# Mutating an antibody Fv against a Nitratifractor YlxR domain protein

The starting design is an antibody Fv set against a YlxR domain-containing protein from Nitratifractor. Its structures are computer models, so read every binding effect as a prediction, not a measurement.

Target: MPVKKYPIRMCIACRNREPQHTLIRIQFESGQVMPYRGFGRSSYICRSCSQDSKRIKQLSKRFRIQEDVLVKLLKECTTDG

Starting Fv: VH: DVQLKQSGPGLVQPSQSLSITCTVSGFSLTDSSVHWVRQSPGKGLEWLGVIFSVGFKFYNAAFISRLTISKDNSKSQVFFKMNSLQANDTGIYYCGRVSLETKRSYWGQGTSVTVSS VL: DIQMTQTTSSLSASLGDRVTISCRASQDIEYYVNWYQQKPDGTVKLLIYYTSELASGVPSRFSGSGSGTDYSLTISNLEQEDIATYFCQQTDGYPRTFGGGTKLEIK

Predicted starting complex, target first:
């Protein structure tokens, strides 16, 4: 019987732990948030935090990025494979 | 319904440029990315690059010196330009995307490109 | 770049068979693998994403598994419509890279 075992990662916004494939994968390069490139440390944000206006406001301040740009970045990292 | 429709010339002379326009409908370029892939008999499927909604672009390093991907959000168009084509660039070029929201991939119909002498 | 290798380039099987198509990555890709079906007319369809998640509208006779560097696609109870070429793709990083494909024929 095959055993499916997804890695568990922590959302950097709410600190809840979820299976990796349910999380939005990003990275920071030179202090800027961007889609994960394939090298270096990943960071993860859960989908609920990406849709929560209070969390987005907090994240946009922390990442020094406009809220609307952050929402779009997180959505396409979620919806685009 | 989601569609990606491609236009551009299919026959290209060596050292000339290839331009393909991918016109999208059923989704917005302001919140989705578009990828470019080609398929050739000698090299199979090769990912060429991506343009993200917020302006990031990643290119396959083998093509970065001669490939430009751009877009016009208001026209729902993504532009693919590749310079200095050679015979081994012959193949079928696709624009497309994978949506994890709908759990489907969407591909343009392909642009068959032949580089002749 | 992450290399994806499908060592079997073609495969022949009978209707009703179970076949497994393998894909190996040059490094750990943390389950970020898609599988695609390309029909003889050239049309391409996503079958599986994230190693084992079934894409929309794909029959349950398709399944995926693997971890680390080794991944596979399994097609149970082969049907005539399964004549196609199957590609793996890593989505762990950029550039995205594909395996060389495995052409499936039914005899």
């Amino acid at each position: 019987m095959p055993v499916k075992k997804y890695p568990i990662r922590m959302c950097i916004a709410c600190r809840n732990r979820e299976p990796q494939h349910t999380l939005i994968r990003i990275q920071f390069e030179s202090g800027q948030v961007m889609p994960y490139r394939g090298f270096g440390r990943s960071s993860y944000i859960c989908r609920s935090c990406s849709q929560d206006s209070k969390r987005i406001k907090q994240l946009s301040k922390r990442f020094r990025i406009q809220e609307d740009v952050l929402v779009k970045l997180l959505k396409e990292c979620t919806t685009d494979g | 319904d989601v569609q990606l429709k491609q236009s551009g010339p299919g026959l290209v002379q060596p050292s000339q440029s290839l331009s393909i326009t991918c016109t999208v409908s059923g989704f917005s370029l302001t919140d989705s990315s578009v990828h470019w892939v080609r398929q050739s008999p000698g090299k199979g499927l090769e990912w060429l690059g991506v343009i993200f909604s917020v302006g990031f672009k990643f290119y396959n390093a083998a093509f970065i010196s001669r490939l430009t991907i751009s877009k016009d959000n208001s026209k729902s168009q993504v532009f693919f330009k590749m310079n200095s084509l050679q015979a081994n660039d012959t193949g079928i070029y696709y624009c497309g995307r994978v949506s994890l929201e709908t759990k489907r991939s969407y591909w343009g119909q392909g642009t068959s490109v032949t580089v002749s002498s | 770049d992450i290399q994806m290798t499908q060592t079997t380039s073609s495969l022949s099987a009978s209707l009703g068979d179970r076949v497994t198509i393998s894909c190996r990555a040059s490094q750990d890709i943390e389950y970020y693998v898609n599988w695609y079906q390309q029909k003889p007319d050239g049309t391409v369809k996503l079958l599986i994403y994230y190693t084992s998640e079934l894409a929309s509208g794909v029959p349950s006779r398709f399944s995926g598994s693997g971890s680390g560097t080794d991944y596979s696609l399994t097609i149970s109870n082969l049907e005539q419509e399964d004549i196609a070429t199957y590609f793996c793709q890593q989505t762990d990083g950029y550039p995205r890279t594909f395996g060389g494909g495995t052409k499936l024929e039914i005899k």

Numbering is sequential along each chain. Binder residues carry VH or VL, and unlabelled residues are the target's.

VH covers the helix around E76, the tail ending in D80 and G81, and the nearby M34 and P35. VL sets tyrosines against Y6, P7, Q20 and H21, and acidic side chains against R9 and R25. Each mutant is compared with the baseline, meaning the best design so far.

## 1. VH S53->K and VL D92->E

VH S53 hydrogen-bonds to E76 through backbone and side chain, while VL D92 has a backbone hydrogen bond and a salt bridge to R25. Predicted binding verdict for the pair: worsened.

The mutant finds no reliable docking position. Both replacements are longer and may overshoot their partners, but their effects can't be separated.

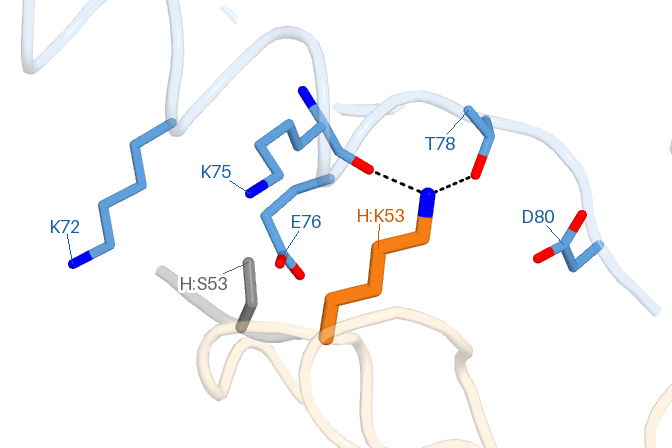
VH S53->K near K72, K75 and E76, with the old side chain gray, the new one orange and target residues blue. Each close-up shows one of several predicted models, with close polar atoms joined by dashes; the discussion ignores those that don't recur across predictions.

## 2. VL T51->A

VL T51 has no stable contact with the target. Think of the mutation as neutral for predicted binding.

Alanine makes none either, so the threonine's hydroxyl and methyl seem dispensable. The baseline stays.

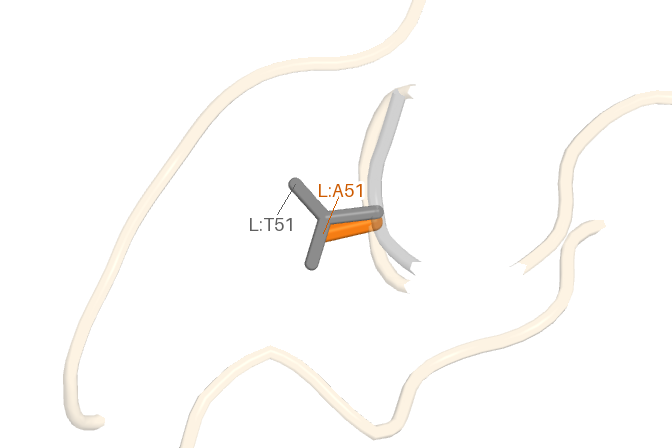
VL T51->A, with no target residue close enough to draw.

## 3. VL Y94->G

VL Y94 lies against R37, and their backbones share a hydrogen bond. Assessed in the model, the mutant underperforms the baseline.

Its placement becomes uncertain. Glycine could still make the backbone bond, so the likelier costs are the missing ring and a floppier CDR-L3.

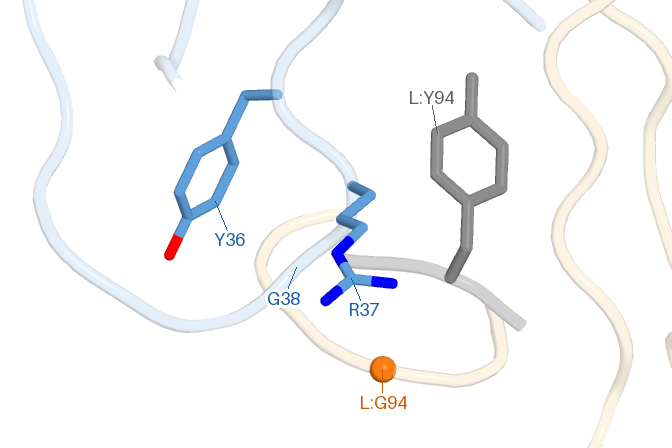
VL Y94->G beside Y36, R37 and G38.

## 4. VL R96->G

VL R96 only grazes G81. Within the binder, this change decreases predicted affinity.

No convincing complex emerges, which so faint a contact doesn't explain. The arginine may support the loop or complement the target's acidic tail.

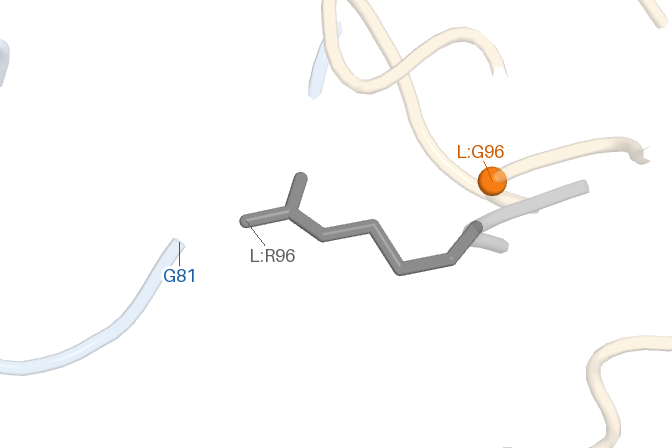
VL R96->G near G81.

## 5. VH S99->D

VH S99, in CDR-H3, brushes T79. Predicted engagement of the target intensifies with this mutation.

Aspartate touches T79 just as lightly, so the contacts offer no explanation. The mutant becomes the baseline.

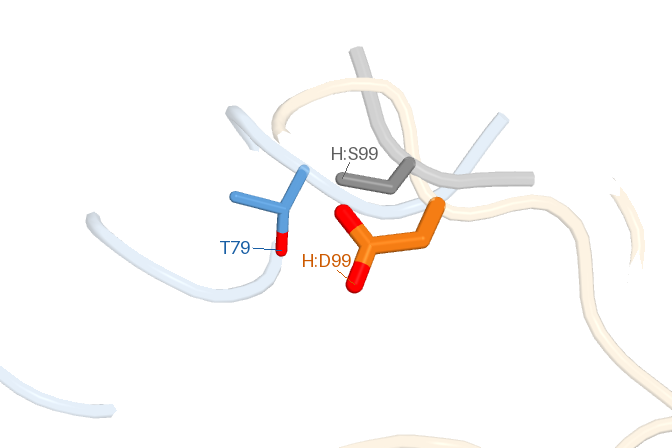
VH S99->D next to T79.

## 6. VH F56->V, VH L100->Q, VL T91->S and VL R96->Q

VH F56 rests on M34, P35 and L73. VH L100 covers T79 through G81 and bonds backbone to backbone with T79. VL T91 skims G81, and VL R96 skims D80 and G81. Computed binding verdict: much worsened.

The model can't settle on a binding mode. Shrinking an aromatic on a hydrophobic patch and making the leucine polar are plausible causes, though neither is isolated.

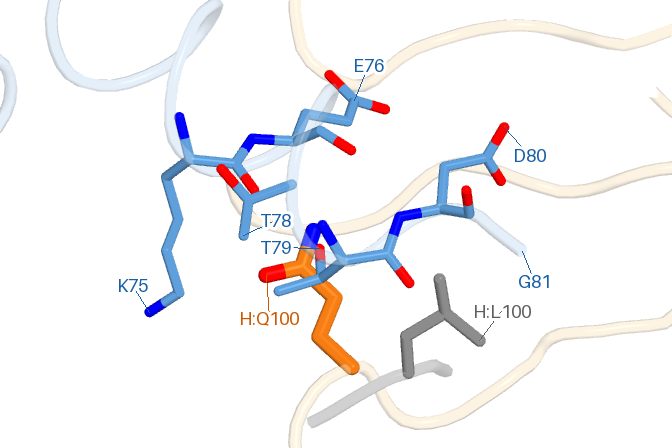
VH L100->Q near T79, D80 and G81, with the mutant laid onto the earlier design's pose.

## 7. VH E101->A

VH E101 leans against T79. Think of alanine here as making no real difference to expected binding.

The contact fades to a light touch, suggesting that neither the glutamate's reach nor its charge matters much. The baseline is unchanged.

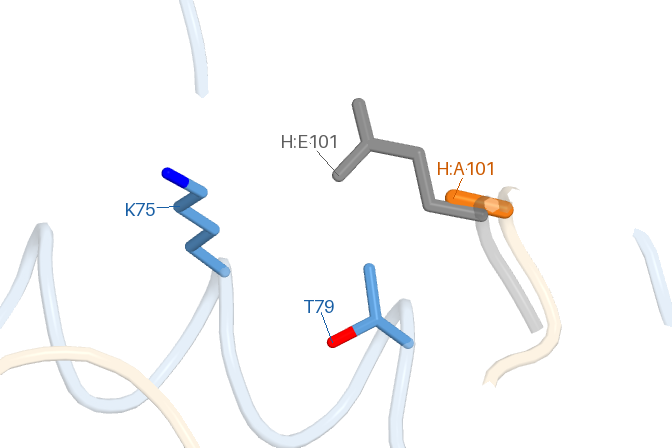
VH E101->A near K75 and T79.

## 8. VH S53->R

VH S53 holds E76 with backbone and side-chain hydrogen bonds. On assessment, the mutant is predicted to underperform the baseline.

Arginine keeps the backbone bond, forms a salt bridge with E76, hydrogen-bonds to T79 and presses on K75 and E76. However, VH V54 loses its contact with V69. A long cation may crowd this lysine-bearing helix, which would also fit mutant 1. Extra contacts need not mean a better fit.

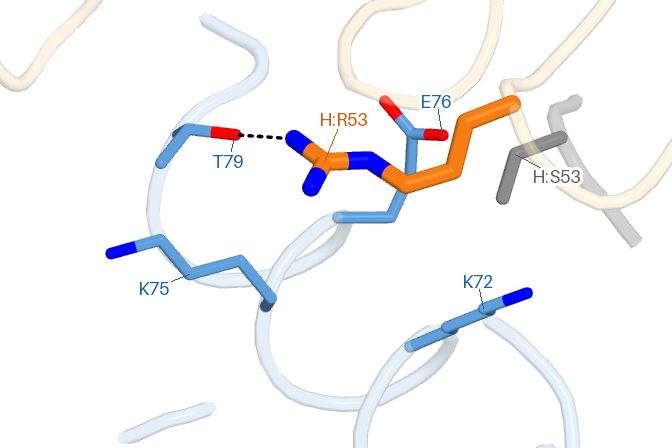
VH S53->R among K72, K75, E76 and T79.

## 9. VH D99->G and VL Y31->L

VH D99 brushes T79, while VL Y31 lies on Y6 and P7 and hydrogen-bonds to the K5 backbone. Together, these changes lower the binder's predicted affinity.

Glycine still grazes T79, and leucine retains only P7. VL R96 gains a salt bridge with D80, but the pair is dropped. Either the reduced N-terminal contact or the loss of aspartate could be responsible in this setting.

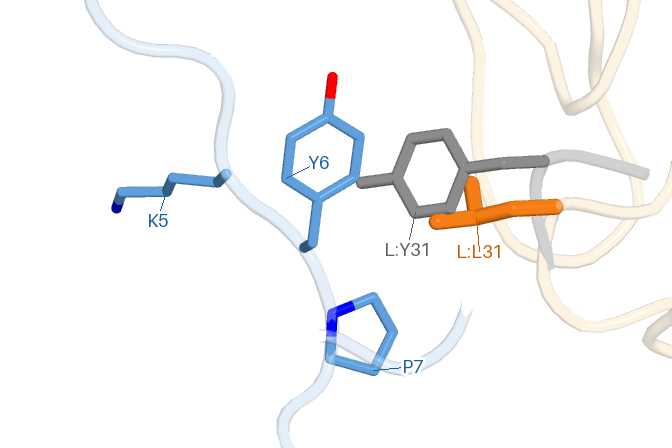
VL Y31->L beside K5, Y6 and P7.

## 10. VH F52->W

VH F52 sits against P35 and E76. Modelled engagement of the target strengthens.

Tryptophan keeps both and reaches L73, C77 and D80. VH F58 picks up P35 and VL R96 forms a salt bridge with D80, although VL Y31 loses its bond to K5. The larger ring probably fills the space between P35 and the helix more completely. This is the new baseline.

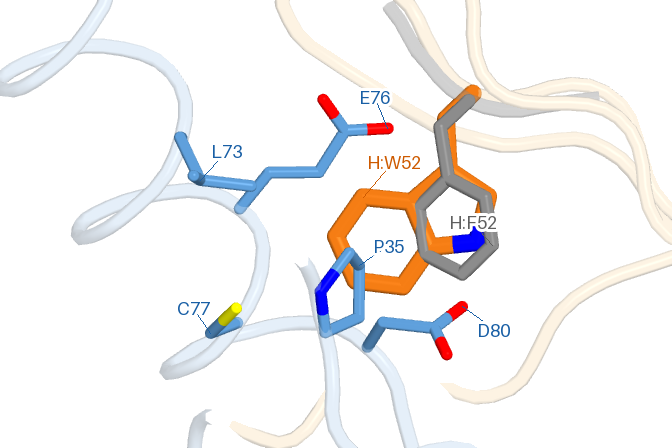
VH F52->W among P35, L73, E76, C77 and D80.

## 11. VH S33->R and VL Y50->F

VH S33 hydrogen-bonds to D80 and, through its backbone, to E76. VL Y50 contacts Y6 and H21 and hydrogen-bonds to Q20. Predicted binding verdict: steady.

Arginine makes a salt bridge with D80 and hydrogen bonds to E76 and T78. Phenylalanine trades the Q20 bond for packing there, touches T79 and bonds to Y6 through its backbone. VH L100 spreads along the helix, but VH H35 and VH W52 lose D80, and VH V54 loses L73. Gains and losses may cancel, and neither mutation is kept.

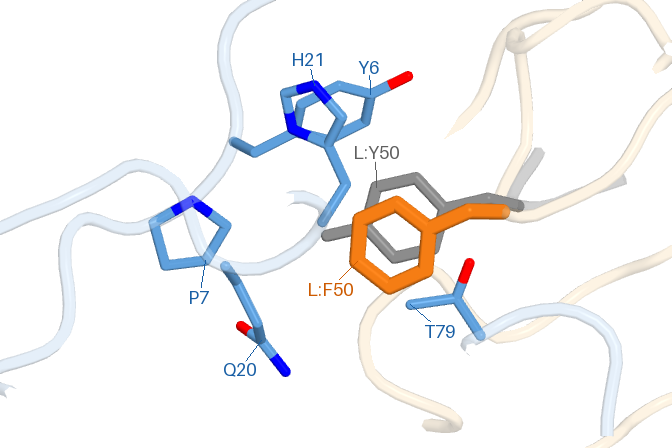
VL Y50->F near Y6, Q20, H21 and T79.

## 12. VH S32->H and VL E53->F

VH S32 just reaches E76, and VL E53 hydrogen-bonds to Y6. Think of this pair as an upgrade to predicted binding.

Histidine lightly touches E76 and T79, while phenylalanine lies against Y6 and H21. A ring meeting other rings is an appealing explanation, but neither mutation is tested alone. Both enter the baseline.

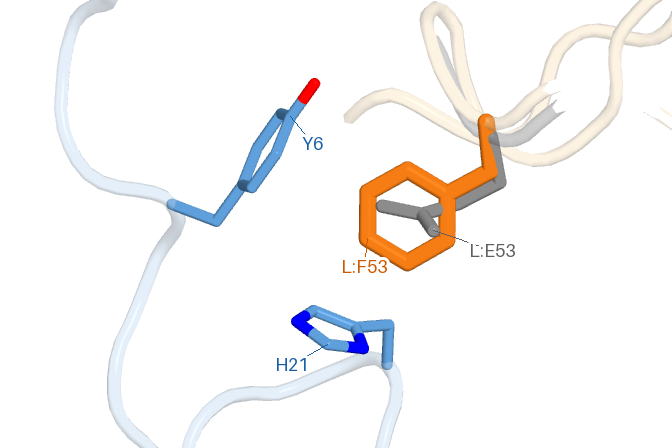
VL E53->F beside Y6 and H21.

## 13. VH W52->R, VH F58->N, VH L100->N and VL Y31->M

VH W52 spans P35, L73, E76, C77 and D80, and VH F58 covers P35 and R37. VH L100 lies along T79 through G81, and VL Y31 meets Y6 and P7. Assessed computationally, the mutant falls far below the baseline.

It has no well-defined placement. Turning so much of the VH packing surface polar probably undermines the interface, though no single mutation can be blamed.

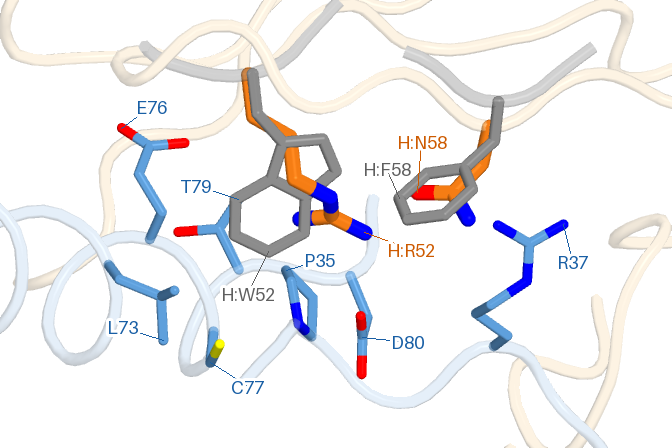
VH W52->R and VH F58->N near P35, R37, L73 and E76.

## 14. VL S52->D

VL S52 hydrogen-bonds to Y6. The change leaves the binder's predicted affinity about where it was.

Aspartate keeps that bond, packs against Y6 and adds a salt bridge with K4. Pairing with a probably exposed lysine may only repay the cost of shedding water. The serine stays.

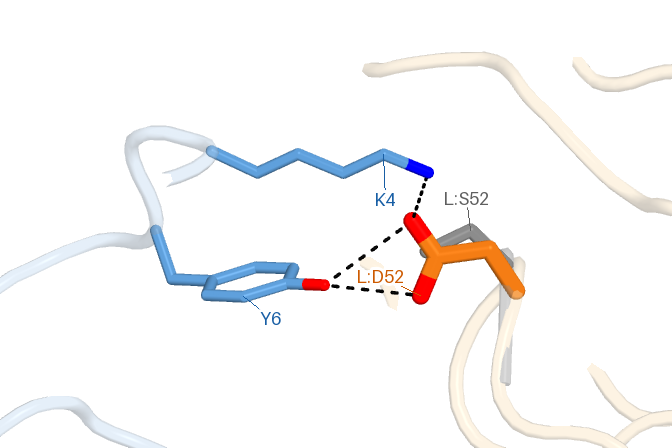
VL S52->D beside K4 and Y6.

## 15. VL D92->N

VL D92 forms a salt bridge with R25. Predicted engagement of the target persists essentially unchanged.

Asparagine hydrogen-bonds to R25 instead, and VL R96 gains a bond to the G81 backbone. A neutral partner of similar size apparently suffices, perhaps because VL E30 also offers R25 a negative charge. The baseline keeps aspartate.

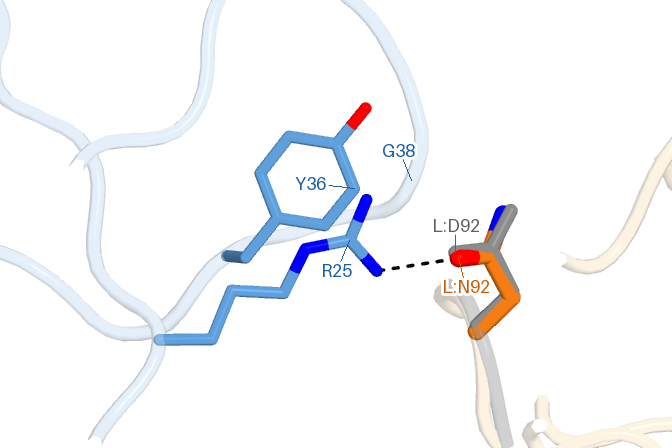
VL D92->N near R25, Y36 and G38.

## 16. VH T30->S, VH S53->G, VH D99->G and VL Y31->L

VH T30 bonds to K72 through its backbone, and VH S53 to E76 through backbone and side chain. VH D99 skims T79, and VL Y31 rests on Y6 and P7. Computed binding verdict: improved.

The backbone bonds survive, VH G99 still skims T79, and VL L31 keeps only P7. VH H32 now touches and hydrogen-bonds to D80, while VH S33 switches its side-chain bond from D80 to E76. VH H35 and VH W52 lose their hold on D80.

Smaller residues at VH 30 and 53 may let the loops settle against the helix. The other two mutations fared worse as a pair in mutant 9, so either their effect depends on context or it is outweighed here. All four carry forward.

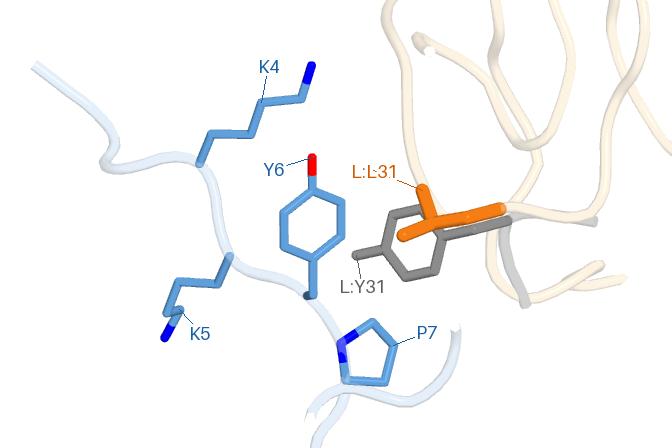
VL Y31->L near K4, K5, Y6 and P7.

## 17. VH H32->K, VH V98->Y, VH L100->N and VL F53->H

VH H32 hydrogen-bonds to D80. VH V98 lies on G81 and VH L100 on T78 through G81, with backbone-to-backbone bonds to G81 and T79 respectively. VL F53 covers Y6 and H21. Think of this set as a large downgrade to predicted binding.

Lysine moves to T79, tyrosine to D80, and asparagine to T78 and T79, bonding to the T78 backbone. Both original backbone pairings vanish, and VH S33 lets go of D80. VL H53 hydrogen-bonds to Y6 and still touches H21. G81 finds new partners in VH W52, VL Y94 and VL R96, suggesting a displaced tail, though the cause isn't isolated.

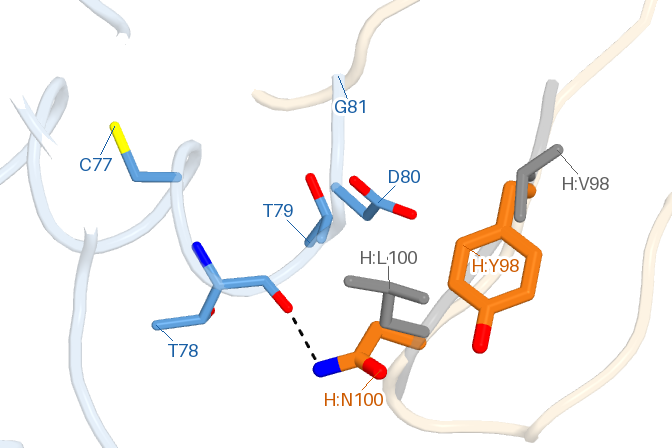
VH L100->N and VH V98->Y along C77 through G81.

## 18. VL Y32->D

VL Y32 lies against Q20 and R25 and hydrogen-bonds to Q20. Assessed in the model, the mutant underperforms the baseline.

Aspartate makes no lasting contact. VL E30 loses its R9 salt bridge and rearranges its bonding to Q20, while VH L100 loses T78. Small gains at M34 and Y6 don't compensate. Aspartate is probably too short to replace the ring, despite the nearby arginine.

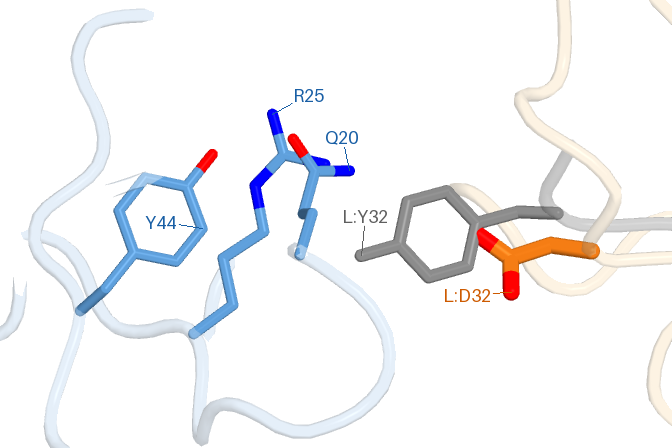
VL Y32->D near Q20, R25 and Y44.

## The final design and what the target favors

The best design is mutant 16, predicted to bind far better than the start, with a confidently modelled interface. Its net mutations are VH T30->S, VH S32->H, VH F52->W, VH S53->G, VH S99->G, VL Y31->L and VL E53->F.

Final Fv: VH: DVQLKQSGPGLVQPSQSLSITCTVSGFSLSDHSVHWVRQSPGKGLEWLGVIWGVGFKFYNAAFISRLTISKDNSKSQVFFKMNSLQANDTGIYYCGRVGLETKRSYWGQGTSVTVSS VL: DIQMTQTTSSLSASLGDRVTISCRASQDIELYVNWYQQKPDGTVKLLIYYTSFLASGVPSRFSGSGSGTDYSLTISNLEQEDIATYFCQQTDGYPRTFGGGTKLEIK

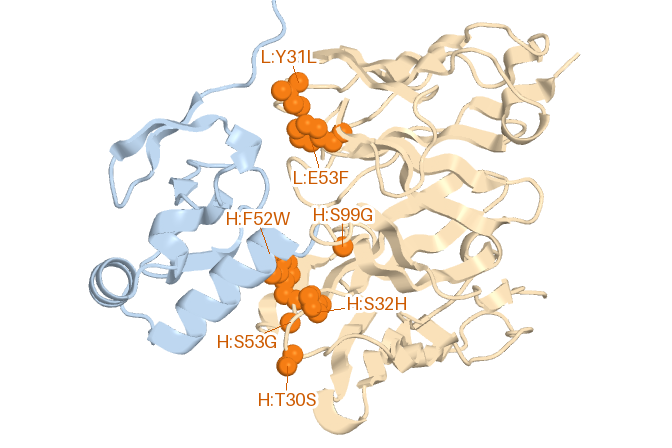
The whole final complex, with the target pale blue, the binder pale orange and side chains that differ from the start as orange spheres.

The predictions favor large aromatics around P35, L73 and R37. Single mutations support tryptophan at VH 52 and tyrosine at VL 94, while VH F56 and VH F58 have only grouped evidence. Beside E76, they favor a small residue at VH 53.

In the final model, VH V98 and VH L100 pair with the tail's backbone, and VH H32, VH S33 and VH R97 hold D80. Every mutant with a polar residue at VH 100 fares far worse, though always alongside other mutations.

Around Y6, Q20 and H21, the models favor keeping VL Y32, with further rings at VL 50 and 53. VL E30 pairs with R9 and R25, while VL 92 accepts aspartate or asparagine. VL 51, VL 52 and VH 101 tolerate the changes tried.

The predictions argue against long cations at VH 53, glycine at VL 94 or 96, and trading packed rings for short polar residues. A new salt bridge alone is no sign of better predicted binding.